# Interface swaps in a minibinder against a TetR family regulator

## The starting design

The starting design was a 73-residue helical minibinder set against a TetR family transcriptional regulator from Actinomycetota.

Target: MRTHGWAGATPANDDEAVARILAAARTAIDRSGSEFSIAEVARELGVTRQTVYRYFPSAESLLTATAVAQTGHFLDVLAEHLSDIRDPATAVVEGIAYTLERLPHEKYLNLLLTPGRAGAFSAGVTSDTALTFGRSILQRFAVDWTAAGLSGADLDELVEHMLRIVQSFVVDPGRPPRGGAELRRYLTTWVAPAMDRRSDVDH

Starting binder: NAVVRAILIYLRRKKNDPSSLLSALFYALVAAALGAEDEDDEETRRELDEIEEILREIFGDEYADEFRRIRGR

Folding the sequences together gives this model.
Amino acid sequence: MRTHGWAGATPANDDEAVARILAAARTAIDRSGSEFSIAEVARELGVTRQTVYRYFPSAESLLTATAVAQTGHFLDVLAEHLSDIRDPATAVVEGIAYTLERLPHEKYLNLLLTPGRAGAFSAGVTSDTALTFGRSILQRFAVDWTAAGLSGADLDELVEHMLRIVQSFVVDPGRPPRGGAELRRYLTTWVAPAMDRRSDVDH
Amino acid sequence: NAVVRAILIYLRRKKNDPSSLLSALFYALVAAALGAEDEDDEETRRELDEIEEILREIFGDEYADEFRRIRGR
Repeated sequence: MRTHGWAGATPANDDEAVARILAAARTAIDRSGSEFSIAEVARELGVTRQTVYRYFPSAESLLTATAVAQTGHFLDVLAEHLSDIRDPATAVVEGIAYTLERLPHEKYLNLLLTPGRAGAFSAGVTSDTALTFGRSILQRFAVDWTAAGLSGADLDELVEHMLRIVQSFVVDPGRPPRGGAELRRYLTTWVAPAMDRRSDVDH
Repeated sequence: NAVVRAILIYLRRKKNDPSSLLSALFYALVAAALGAEDEDDEETRRELDEIEEILREIFGDEYADEFRRIRGR
């Protein structure tokens, strides 16, 4: 079974080596969560731990790289799910609710969104990264945000508001956690009216 | 920075796939945020420069300039 490493299929270059390490890390993280070890990844690849450390100096850096790669794919799926919503209030409610409902099934996104873990949002939801990201998600909706009374700074404020709500539910989902129709009713009651008020002002 | 390098590798493989546009932007923004701490490292700087060029090719000047601003450039 054991060969000259890499199960006898030595990577042609460093880029291929990194890609294989990420794939093995995904398998190890799926099995062991954030407590996976570099030893697990090395064993899966048929290499030494030193070989893996050459590309990823810590388990934390490998966890972060793997989580970023997997989260991007989910975001494309999320955007496709939301792309046909045209009503601003519905877009806000469903954008928050669908994201929150998927988090238990998207361990990598959860890792990136949890403060103090290896996440792109560890600096907070008001960082330039978070706001630019949130704006690009909103732009994937079929909603004409300008016609809804949200342009420039107002749209950025909406992005911040939605991210704060998502982050709040990530940190403390409630006792018991809200989901499904109950979550959507909650958001429709307390979040969606801000969209109606702005629309009423513009009419 | 090992995370920035991993992101660059993933972007190279995805840049010609229209279904990956949101993920390409997400990867670039994460790389800008993480790489800002390591701009002194020449390898990281080169990797960030290449990510910026991929963004410019896919999305045009506005997103590439936003990436540059997030880097602190």

Binder helix 1 ran from target F56 toward D15 and V68. Helix 2 lay across the target's V68–D76 helix and reached F133 and I137, while helix 4 met target D128 and T132.

All structures and outcomes here were computed, not measured. Each variant was compared with its parent, the best design up to that point. Swaps always refer to binder residues.

## Contacts around target D15 and D76

R12→Y replaced a helix 1 arginine that formed a salt bridge with target D15. The swap was predicted to decrease affinity sharply. No reliable binding pose emerged, plausibly because neutral tyrosine could not replace the charge pairing.

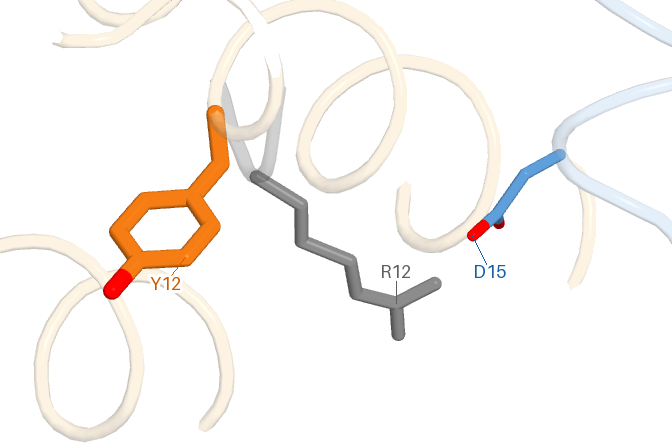
R12→Y beside target D15, with the old side chain gray, the new one orange and target residues blue. The close-ups each come from a single predicted structure, whose polar contacts are dashed; the text counts only contacts that most of the models share.

S23→V changed a helix 2 serine that sat against target G72 and hydrogen-bonded to D76 through side chain and backbone. Relative to the parent, it seemed to disfavor complex formation in the model. Valine touched both residues but made neither bond, probably leaving the aspartate poorly satisfied.

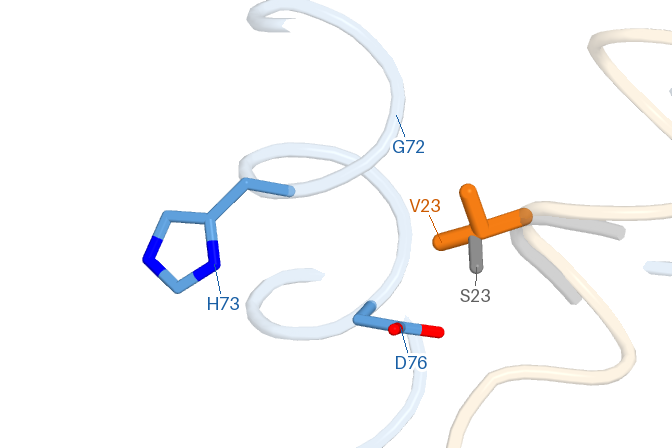
S23→V with target G72, H73 and D76.

I9→N altered a helix 1 residue resting on target D15 and V18. The variant's predicted affinity was far lower. It could not be placed with confidence, suggesting that a polar amide suited the nonpolar V18 surface badly.

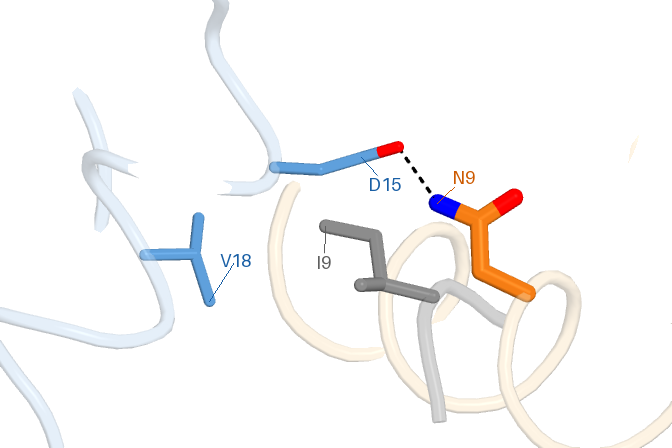
I9→N with target D15 and V18.

## The target-facing sides of helices 1 and 2

I9→V was combined with Y27→F. The isoleucine touched target D15 and V18, and the tyrosine covered V68, A69 and G72, hydrogen-bonding to the A69 backbone. Together the swaps increased predicted affinity, and this variant became the parent. Both residues kept their packing partners, while the hydrogen bond and binder V30's contact with target V68 disappeared. These contacts did not explain the gain, and neither swap could be credited alone.

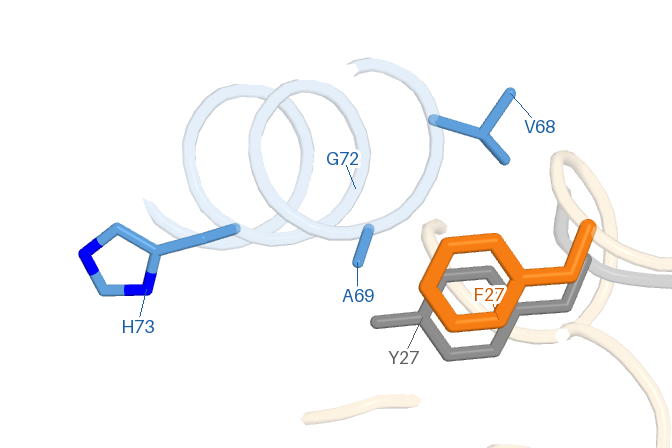
Y27→F with target V68, A69, G72 and H73.

S20→R and V30→M changed a loop serine that grazed target D76 and a valine that only brushed V68 and A120. The pair appeared to disfavor the modelled complex. Arginine gained a salt bridge to target D76 and a hydrogen bond to H73, and methionine reached F121. Why the added contacts did not help was unclear.

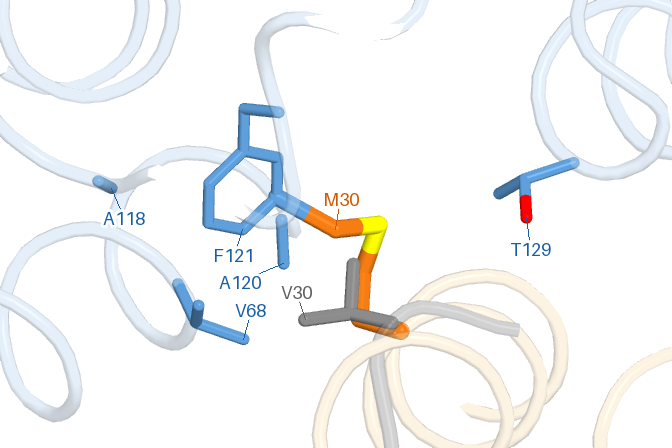
V30→M with target V68, A118, A120, F121 and T129.

R12→N again replaced the arginine paired with target D15. Computed affinity was much lower than the parent's. The short, neutral asparagine made no lasting target contact. With the tyrosine result, this suggested a need for positive charge with enough reach.

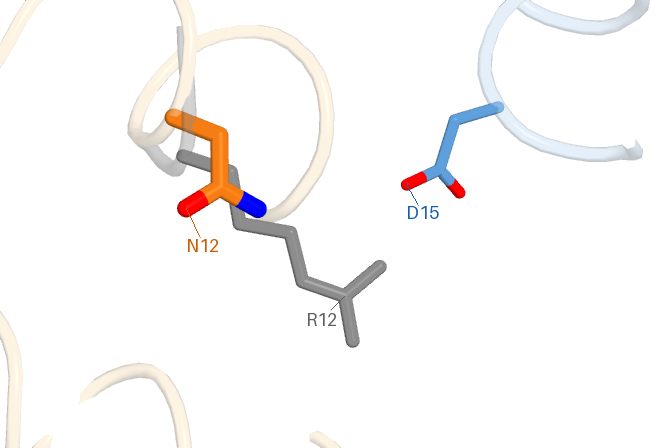
R12→N beside target D15.

L22→S came with R69→I. The leucine lay among target L75, A79, S136 and I137, and the helix 4 arginine formed a salt bridge with D128. These swaps were predicted to decrease affinity greatly. Serine exchanged its predecessor's contacts for packing and a hydrogen bond with target R140, while isoleucine had no stable partner. Lost nonpolar burial, lost charge pairing or both could have been responsible.

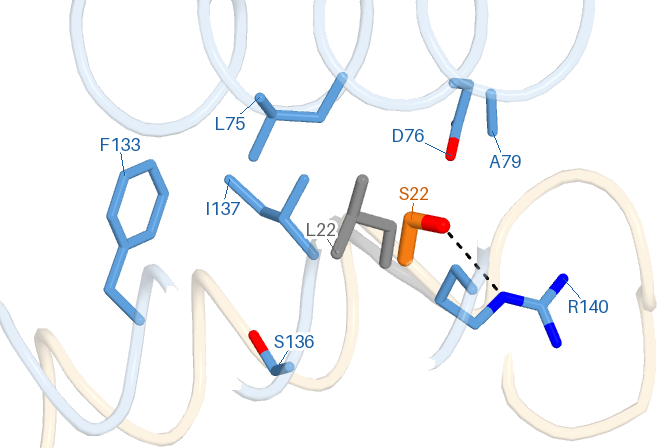
L22→S with target L75, D76, A79, F133, S136, I137 and R140.

R5→F and S23→K replaced an arginine that touched target Y55 and bonded to its backbone, and the serine bonded to D76. The combination seemed to disfavor complex formation strongly in the prediction. No dependable pose was found. Phenylalanine has no side-chain donor, and lysine may have been too long beside target G72, but their effects could not be separated.

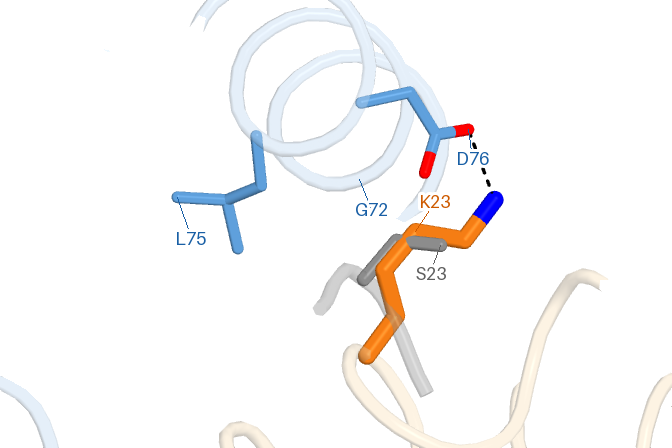
S23→K with target G72, L75 and D76.

F27→Y was paired with Y63→N. The phenylalanine covered target V68, A69 and G72, and the helix 4 tyrosine lightly touched S136 and Q139. Predicted affinity was similar, so the parent was kept. Y27 restored the bond to the target A69 backbone, and N63 only skimmed S136. Unless the swaps offset each other, that bond apparently added little.

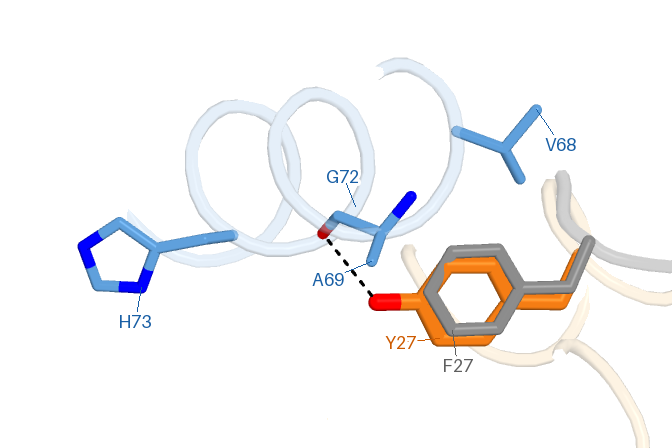
F27→Y with target V68, A69, G72 and H73.

## Helix 2 and neighboring helix 4

L22→V shortened the leucine among target L75, A79, S136 and I137. The change increased predicted affinity and was carried forward. Valine kept L75, A79 and I137 and met R140 in place of S136. Binder F26 also gained target G72, and binder V30 regained V68, so a smaller nonpolar side chain may have let helix 2 settle closer.

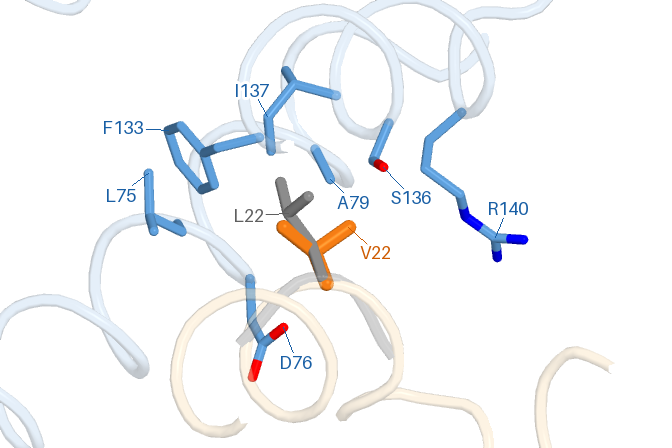
L22→V with target L75, D76, A79, F133, S136, I137 and R140.

L34→N changed a helix 2 leucine that rested on target G119. It appeared to disfavor the computed complex relative to the parent. Asparagine only grazed target T64 and A118, and contacts shifted elsewhere, with binder V22 trading target I137 for F133. Nonpolar cover over the glycine was probably useful.

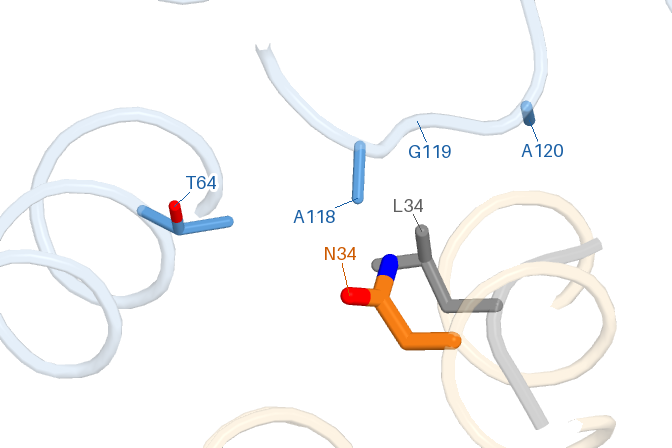
L34→N with target T64, A118, G119 and A120.

L21→H and E66→A replaced a leucine against target R140 and a glutamate that hydrogen-bonded to T132 and formed a salt bridge with R135. Expected affinity was about the same, and neither swap was kept. Histidine was left in marginal contact with target D76 and R140, and alanine with T132. Binder Y63 and I70 gained target T132 and T129, respectively, perhaps compensating.

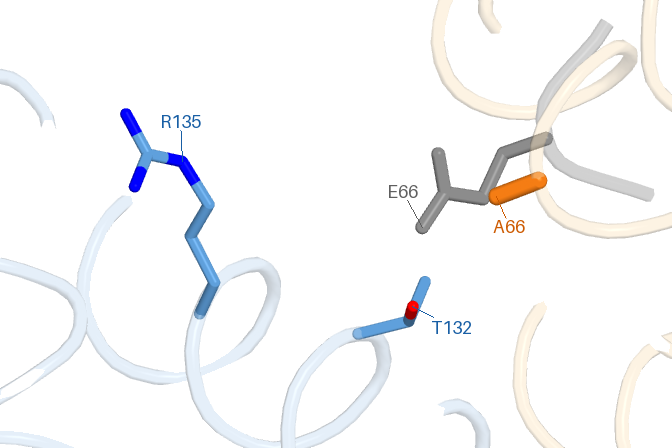
E66→A with target T132 and R135.

V9→A was combined with L29→Y. The valine touched target D15 and V18, and the leucine touched T132 and F133. The pair was predicted to decrease affinity substantially. Alanine kept both partners, but tyrosine lost F133, and binder V3 and Y10 also lost contacts. Either too little bulk at position 9 or too much at 29 could have unseated the binder.

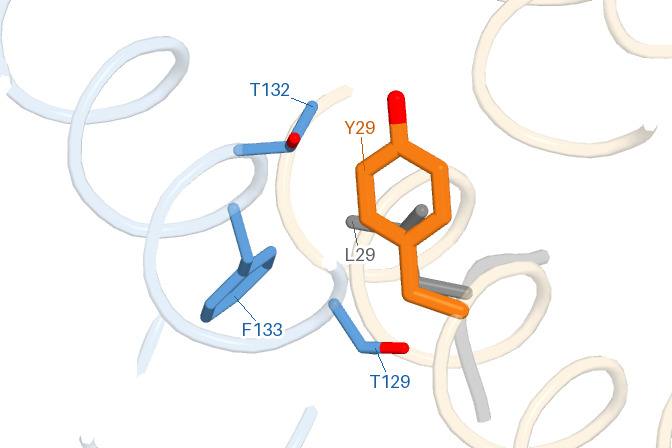
L29→Y with target T129, T132 and F133.

## Helix 1, the adjoining loop and helix 4

Y10→L replaced a helix 1 tyrosine lying against target L22 and A69. It seemed to favor complex formation in the model, and the variant became the parent. Leucine retained both partners, and gains elsewhere included binder A2 on target P57 and binder V22 on F133, although binder V30 lost V68. A compact aliphatic group probably fitted this nonpolar patch better.

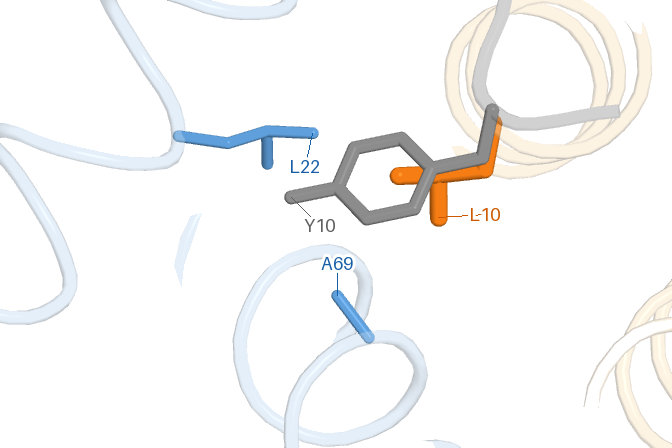
Y10→L with target L22 and A69.

S20→H changed the loop serine at the fringe of target D76. Predicted affinity was similar, and the parent was retained. Histidine hydrogen-bonded to D76, but a bond at this edge may have offered little over contact with water.

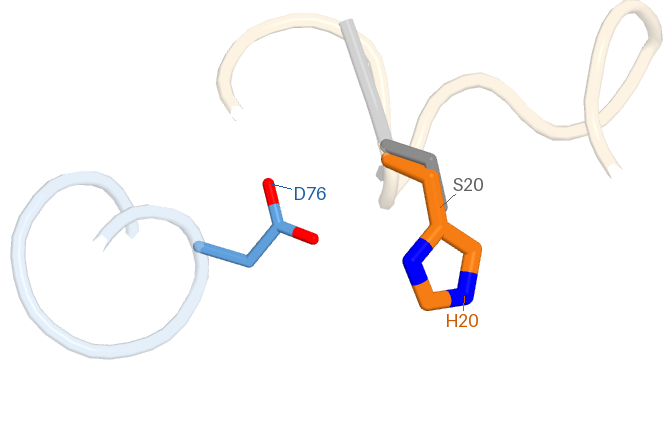
S20→H beside target D76.

I70→L altered a helix 4 residue touching target D128 and T129. The swap did not appreciably alter computed affinity and was not kept. Leucine shifted to target T132, while binder Y63 lost T132 and S136. The site apparently tolerated either isomer.

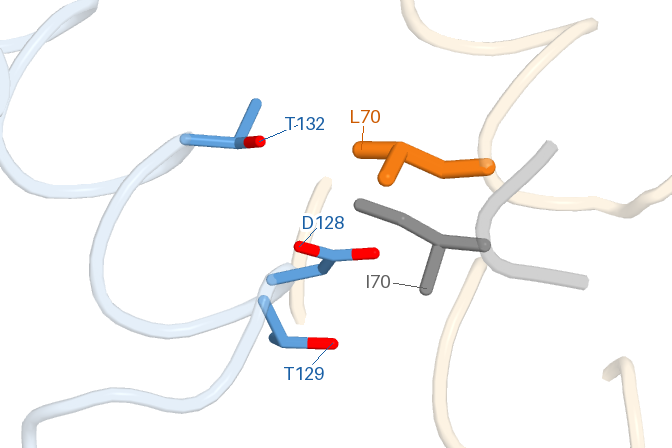
I70→L with target D128, T129 and T132.

## The resulting interface

The best design carried I9→V, Y10→L, L22→V and Y27→F. It was predicted to bind far better than the starting design, with a confidently modelled interface.

Final binder: NAVVRAILVLLRRKKNDPSSLVSALFFALVAAALGAEDEDDEETRRELDEIEEILREIFGDEYADEFRRIRGR

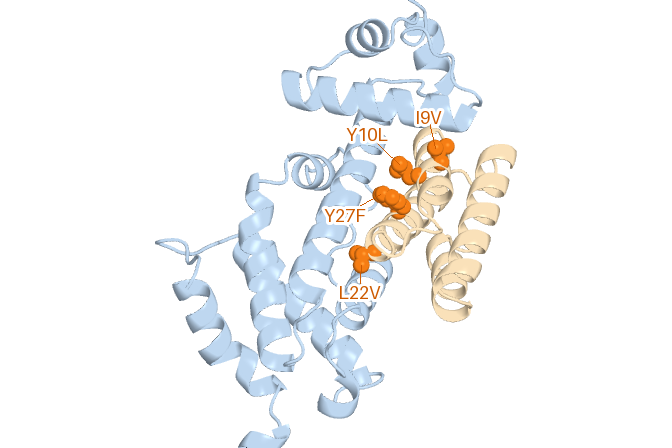
The whole final complex, with the target pale blue, the binder pale orange and side chains that differ from the start as orange spheres.

The predictions favored compact nonpolar side chains at binder positions 9, 10 and 22: valine against target V18, leucine between target L22 and A69, and valine among target L75, A79 and I137. Binder F26 and F27 covered the target helix around V68 and G72, although F26 was never varied and a hydroxyl at 27 showed no clear benefit. Leucine was preferred to asparagine at binder position 34.

Among polar contacts, the predictions favored binder R12 opposite target D15 and the small, hydrogen-bonding S23 beside target D76. Keeping binder R5, L29 and R69 also looked prudent, though each was changed only alongside another swap.

The predictions argued against neutral replacements at binder position 12, valine at 23, and polar residues at 9, 34 and possibly 22. Extra bonds to target D76 from position 20 brought no predicted gain, so nonpolar fit appeared more promising than added polar contacts at the rim.